The target is a winged helix-turn-helix transcriptional regulator from the Terrabacteria group.

Target sequence: MVVEQFKALGDPVRWAIVRELQGGTRCACVLADVAQVSPTLLSHHLKVLREAGLITGVKRGRWIDYSLDTASSATLRTTLDTRVPVGR

Starting nanobody, numbered sequentially like the target: EVQLVESGGGLVRAGGSLRLSCAASLRTSDLTVNVMGWFRQDPGKEREFVAAIFLKYGITSYPDSVKGRFTISKDNARNAVYLQMNNLKPEDTAVYYCAVVVRSRGALDGLLYWGQGTQVTVSS

Here is the predicted structure of the unmutated complex.
């Protein structure tokens, strides 16, 4: 699990996807825009992230909404979990 | 491909410190190290995550068990990382493995490489 997460996050595109999801649930269209990849390549990255236990997808009509997987151990994600911004 | 050189393990009393290092040698210039990190393992158990640094962004990750005590850092001049381990406890005793994910230009996914491991023993 953690080894698979380490490998999955060793990719800049998958890293960008996970960082976007720290801000909340996103549809595939938003993730494609953030990652700047083709729909086919995005599907591959999302599969890798899902199989590593880093994200979940829930179907909403014709859309799939993706979120960080908080139900599984995500030790590698602890630094990725953005604290409330210290914007002051 | 990739060659990893680990060093810095040993025996230390509880409360003491050790610094591990790992250097990755890349055989060709089209290889990129995306993430380096450390795992540790007791005999008969799965490898436990200890620390990672994502080299492109310089972001670090630690489990709660070592957070505040261990610090991973990179050497910007090389593909090398250090793990500074402070306030060591007997439960930190393990074989520590360096891990790297390396991707060739144009490759869809990276490959994971492991070091040979270095023993860390913390006596009470």
């Amino acid at each position: 699990m953690v080894v698979e997460q380490f490998k999955a996050l060793g990719d800049p595109v998958r890293w960008a996807i996970v960082r976007e999801l720290q801000g909340g649930t996103r549809c595939a269209c938003v993730l494609a825009d953030v990652a700047q990849v083709s729909p086919t390549l995005l599907s591959h990255h999302l599969k890798v992230l899902r199989e590593a236990g880093l994200i979940t997808g829930v179907k909403r009509g014709r859309w799939i909404d993706y979120s960080l997987d908080t139900a599984s151990s995500a030790t590698l994600r602890t630094t990725l979990d953005t604290r409330v911004p210290v914007g002051r | 491909e990739v060659q990893l050189v680990e060093s810095g393990g040993g025996l230390v009393r509880a409360g003491g410190s050790l610094r591990l290092s790992c250097a990755a040698s890349l055989r060709t210039s089209d290889l990129t190290v995306n993430v380096m990190g450390w795992f540790r393992q007791d005999p008969g158990k799965e490898r436990e995550f200890v620390a990672a640094i994502f080299l492109k962004y310089g972001i670090t990750s630690y489990p709660d068990s070592v957070k505040g005590r261990f610090t991973i850092s990179k050497d910007n001049a090389r593909n090398a990382v250090y793990l500074q381990m402070n306030n060591l406890k007997p439960e930190d005793t393990a074989v520590y493995y360096c891990a790297v994910v390396v991707r060739s230009r144009g490759a869809l996914d990276g490959l994971l490489y492991w070091g040979q491991g270095t023993q860390v023993t913390v006596s009470s």

All structures and changes in binding here are predictions, not measurements.

We begin by changing the nanobody's leucine 108 to glutamine, in CDR3, and predicted binding is about the same. Glutamine keeps leucine's contact with the target's His44 and also reaches Leu41, so a polar side chain seems acceptable here. The starting design remains our comparison point, the reference.

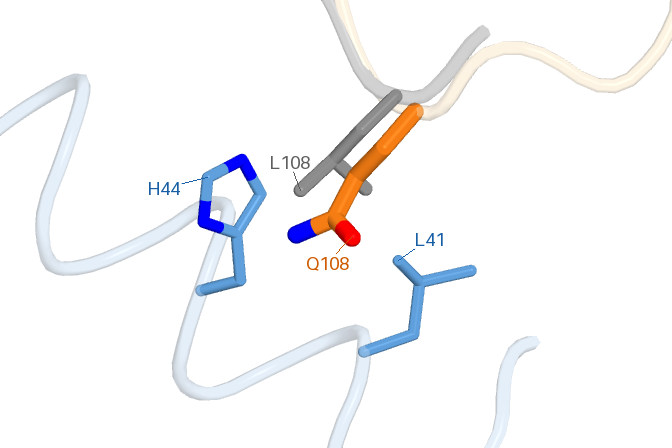
Leucine 108 to glutamine beside the target's Leu41 and His44, with the old side chain gray, the new one orange and target residues blue. The close-ups each come from a single predicted structure, whose polar contacts are dashed; the text follows the consensus of the predictions, so the two can differ.

Now take phenylalanine 54 to tyrosine, in CDR2, with leucine 108 to tyrosine. This mutant is computed to be neutral and is set aside. Tyr54 rests on the target's Leu9 and Trp15 as phenylalanine did, while Tyr108 meets Leu41 as well as His44. The binder's Arg103 gains a salt bridge to the target's Asp11, without evident benefit.

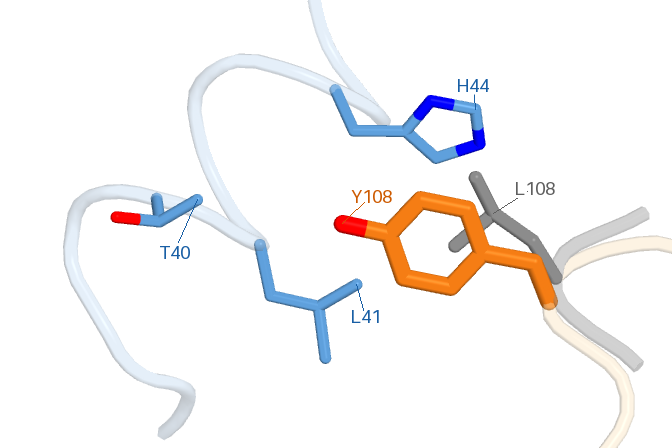
Leucine 108 to tyrosine, with the target's Thr40, Leu41 and His44.

Threonine 28 to serine, in CDR1, is predicted to strengthen binding and becomes the reference. Neither residue touches the target consistently, so contacts do not explain the gain.

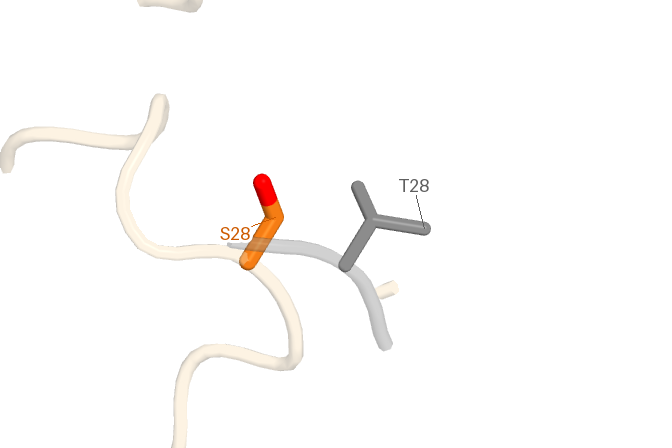
Threonine 28 to serine, with no target residue close enough to draw.

Next come three CDR2 mutations: lysine 56 to valine, tyrosine 57 to proline and isoleucine 59 to aspartate. Predicted binding is essentially unchanged, and the reference stays. Where isoleucine only leaned on the target's Trp15, Asp59 adds a hydrogen bond to it and a salt bridge to Arg19. But position 56 leaves the target's Pro12, Pro57 only grazes Trp15, and the binder's Asn34 loses its hydrogen bond to the target's Gly10 backbone. Gains and losses may cancel.

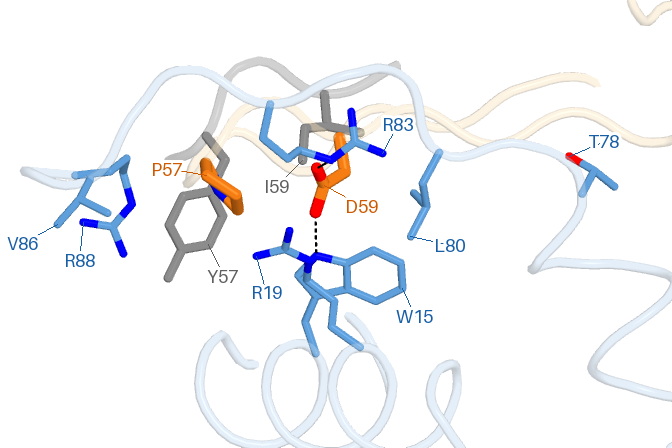
Isoleucine 59 to aspartate and tyrosine 57 to proline, near the target's Trp15 and Arg19.

With aspartate 109 to serine, in CDR3, we get a much poorer predicted binder. Aspartate forms a salt bridge with the target's Arg14 and a hydrogen bond with His44; short, uncharged serine merely brushes His44. Those bonds apparently outweigh any repulsion from the target's nearby Asp11.

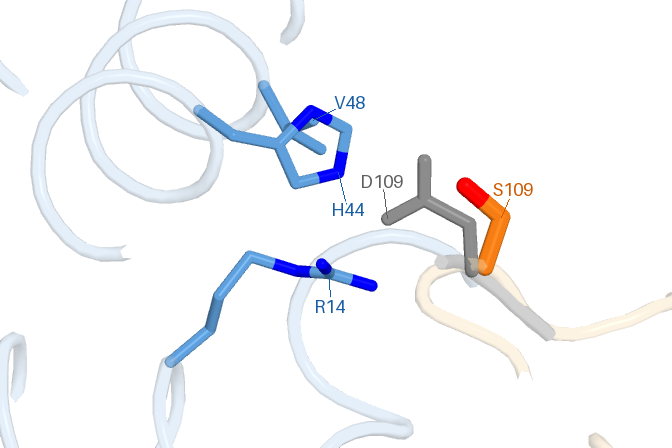
Aspartate 109 to serine, with the target's Arg14, His44 and Val48.

Glycine 37 to aspartate, in CDR1, paired with leucine 108 to glutamine, is computed to be strongly unfavorable. No reliable bound arrangement emerges. Gln108 was harmless alone, so suspicion falls on Asp37, which puts bulk and charge where glycine sat close to the target's hydrophobic Phe6.

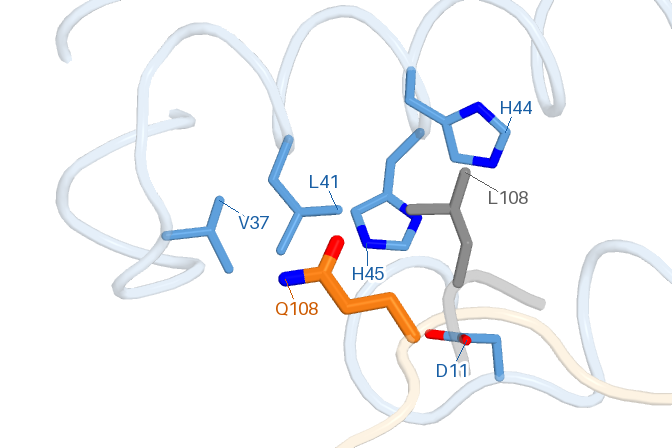
Leucine 108 to glutamine, overlaid on the earlier pose near the target's Leu41 and His44.

Changing valine 101 to asparagine, in CDR3, is predicted to weaken binding sharply, leaving the complex uncertain. Valine lies against the target's Phe6 and Gly10, a largely nonpolar surface that probably offers an amide too few hydrogen-bonding partners.

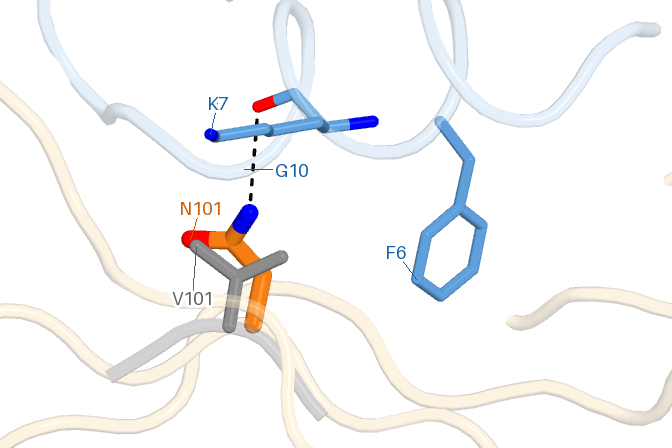
Valine 101 to asparagine, with the target's Phe6, Lys7 and Gly10.

The mutant combining valine 35 to leucine, in CDR1, with aspartate 109 to glutamine is expected to be a weaker binder. Leu35 keeps valine's contacts with the target's Phe6 and Gly10 and extends to Leu9. Gln109, however, gives up Arg14 and His44 for a glancing touch on Val48. As with serine, losing the carboxylate is the likely cost.

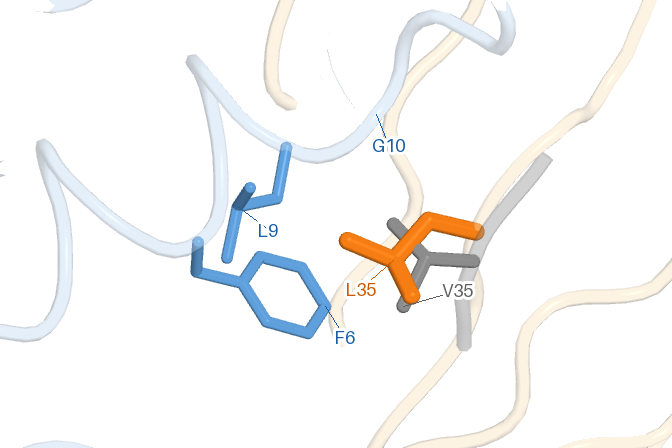
Valine 35 to leucine, with the target's Phe6, Leu9 and Gly10.

Serine 61 to histidine, in CDR2, together with glycine 110 to tyrosine, in CDR3, gives a far poorer predicted binder that cannot be placed with confidence. Ser61 had hydrogen-bonded to the target's Thr78 backbone, and Gly110 had skimmed Lys7. Either new ring might crowd the interface.

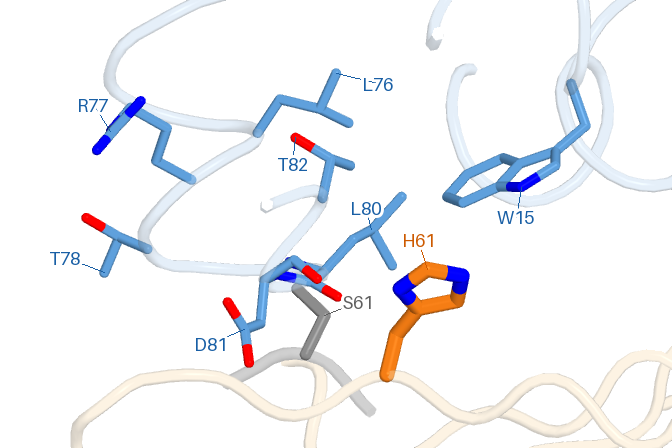
Serine 61 to histidine, near the target's Trp15, Thr78 and Leu80.

What about phenylalanine 54 to isoleucine with valine 101 to tryptophan? The pair is computed to be very unfavorable, and the binding geometry is unresolved. Both residues stay hydrophobic, so shape may be the trouble: isoleucine removes the ring lying on the target's Leu9 and Trp15, while tryptophan may be too large against Phe6 and Gly10.

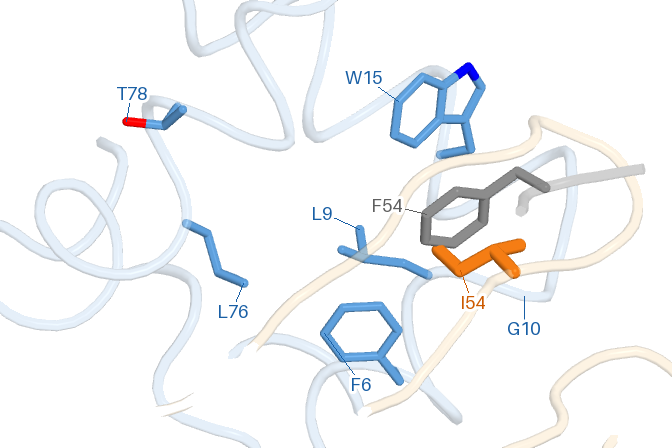
Phenylalanine 54 to isoleucine, near the target's Phe6, Leu9 and Trp15.

Now we combine valine 35 to leucine, tyrosine 57 to proline and isoleucine 59 to aspartate. This is a better predicted binder, and it becomes the reference. Leu35 again reaches the target's Leu9, and Asp59 bonds to Trp15 and Arg19, though Pro57 contributes little contact and the binder's Asn34 lets go of Gly10. In CDR3, Arg103 pairs with the target's Asp11, and the Leu108 backbone hydrogen-bonds to Arg14. The earlier, neutral CDR2 mutant had Val35 and Val56, so fuller packing by Leu35 may matter, but no mutation is isolated.

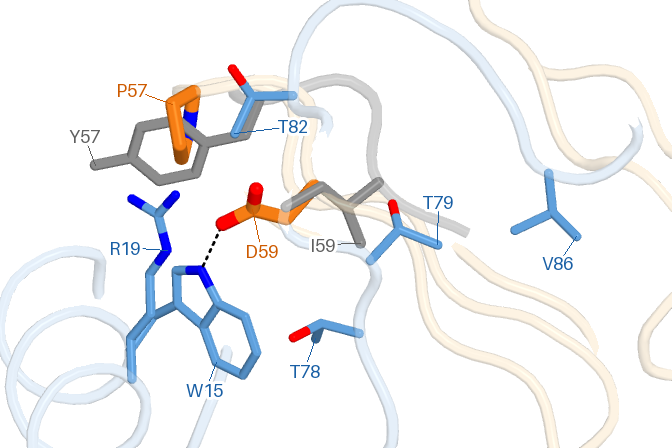
Isoleucine 59 to aspartate and tyrosine 57 to proline, with the target's Trp15, Arg19 and Thr79.

Aspartate 59 to phenylalanine, arginine 103 to aspartate and glycine 110 to glutamine are together predicted to weaken binding greatly. Phe59 abandons the target's Trp15 and Arg19 for Arg83 and Val84, and Asp103 cannot pair with Asp11 as arginine did. Gln110 hydrogen-bonds to Asp11 and Arg14, but the binder's Asp109 loses Arg14. The new contacts seem a poor trade for three salt bridges.

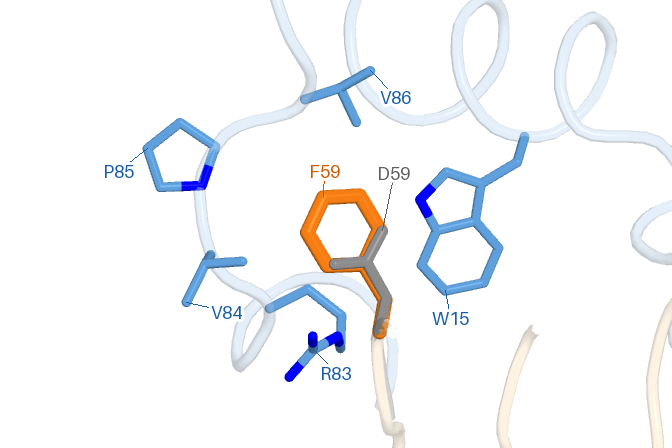
Aspartate 59 to phenylalanine, with the old binder overlaid on the new pose near the target's Trp15, Arg83 and Val84.

A mutant carrying asparagine 34 to threonine, leucine 35 to isoleucine and alanine 99 to threonine is expected to be a much weaker binder. It finds no convincing placement. The original residues cover the target's Phe6, Leu9, Gly10 and Pro12. All three replacements branch right beside the backbone, which may spoil that close fit.

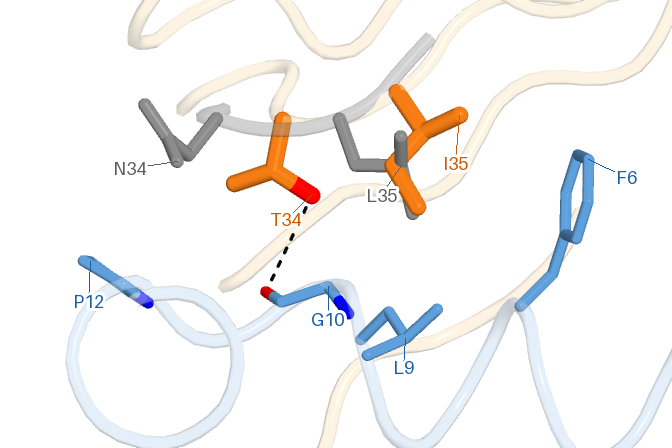
Leucine 35 to isoleucine and asparagine 34 to threonine, with the target's Phe6, Leu9, Gly10 and Pro12.

In CDR3, valine 102 to alanine plus leucine 111 to aspartate is computed to be favorable, and we carry both forward. Neither old residue had a lasting target contact, nor does Ala102. Asp111 just reaches the target's Lys7, where opposite charges could help, although no salt bridge appears. Elsewhere, the binder's Phe49 gains contact with the target's Phe6, and Ser61 hydrogen-bonds to Thr79.

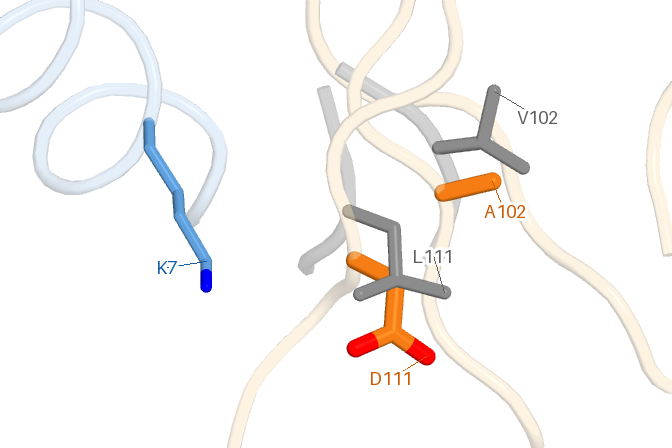
Leucine 111 to aspartate and valine 102 to alanine, with the target's Lys7.

Back in CDR2, leucine 55 to isoleucine with lysine 56 to valine is predicted to strengthen binding, giving a new reference. Position 55 stays off the target, and Val56, like lysine, only skims its Pro12 and Trp15. The binder's Asn34 regains its hydrogen bond to Gly10, while Ser61 loses its bond to Thr79. Any benefit is probably indirect, perhaps through loop shape.

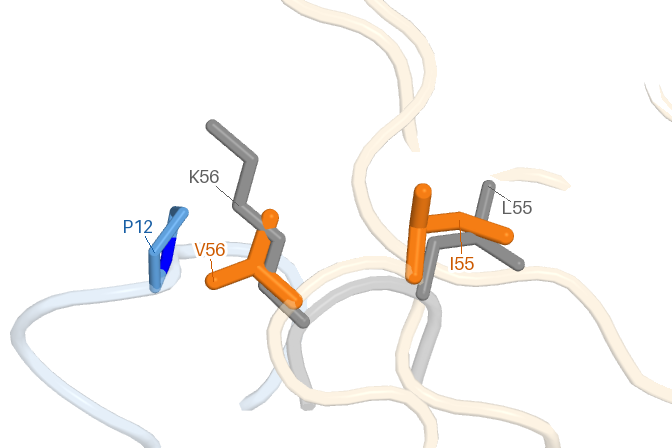
Lysine 56 to valine and leucine 55 to isoleucine, with the target's Pro12.

Phenylalanine 54 to proline, proline 57 to tyrosine and serine 61 to glutamate yield a poorer predicted binder. Tyr57 lies against the target's Pro12 and Trp15 and hydrogen-bonds to the Asp11 backbone, while Glu61 settles against Thr79. But Pro54 no longer reaches Leu9, and the binder's Asp59 loses its hydrogen bond to Trp15. Those losses plausibly outweigh the additions.

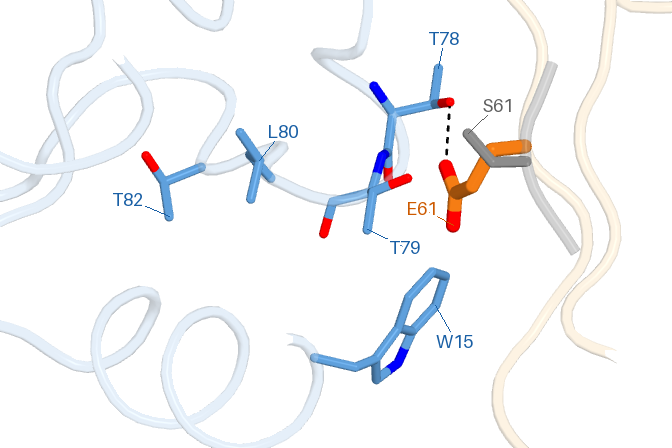
Serine 61 to glutamate, near the target's Trp15, Thr79 and Leu80.

Leucine 35 to isoleucine with glycine 110 to serine is computed to be highly unfavorable. Ile35 loses the target's Leu9, though valine managed without that contact. Ser110 gains a hydrogen bond to the target's Gly10 backbone, but neighboring Asp109 loses its salt bridge to Arg14. That also happened with Gln110, suggesting that glycine helps position the aspartate.

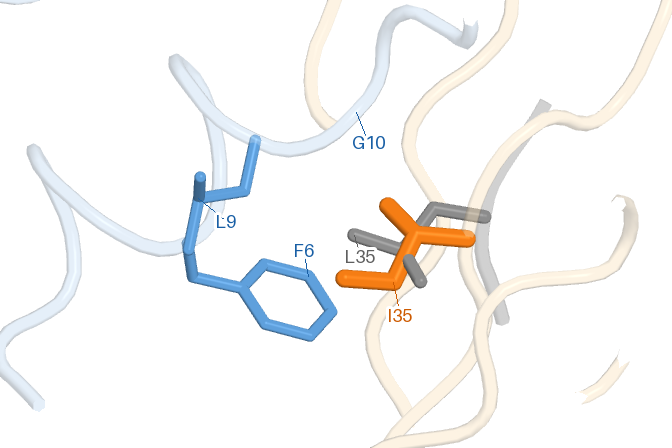
Leucine 35 to isoleucine, with the target's Phe6, Leu9 and Gly10.

The best design is therefore the reference carrying Ser28, Leu35, Ile55, Val56, Pro57, Asp59, Ala102 and Asp111. It is expected to be a much stronger binder than the start, and its interface is modelled with confidence.

Final sequence: EVQLVESGGGLVRAGGSLRLSCAASLRSSDLTVNLMGWFRQDPGKEREFVAAIFIVPGDTSYPDSVKGRFTISKDNARNAVYLQMNNLKPEDTAVYYCAVVARSRGALDGDLYWGQGTQVTVSS

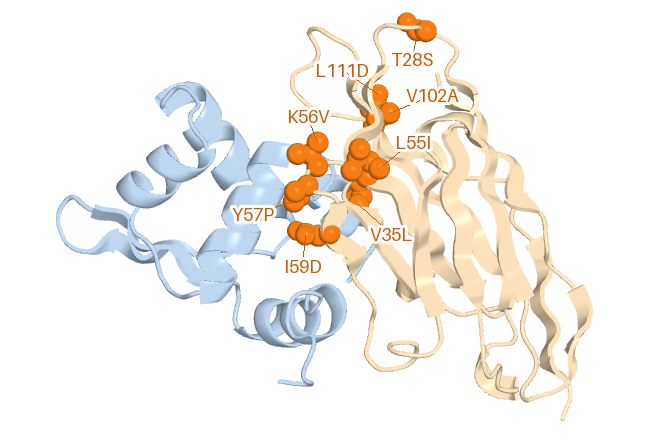
The final complex, with the target pale blue, the binder pale orange and side chains that differ from the start as orange spheres.

So what does this target want? The predictions favor a close-fitting hydrophobic surface around its Phe6, supplied by the binder's Leu35, Phe39, Phe49, Ala99, Val101 and Leu112. They favor an aromatic ring at binder position 54 against the target's Leu9 and Trp15. Two binder aspartates supply polar anchors: Asp109 for the target's Arg14 and His44, and, with less direct evidence, Asp59 for Trp15 and Arg19. Binder position 108 accepts varied side chains.

The predictions argue most clearly against removing the charge at binder position 109 or putting a polar amide at 101. From combined mutations, they also suggest keeping glycine at 37 and 110 and avoiding isoleucine at 35.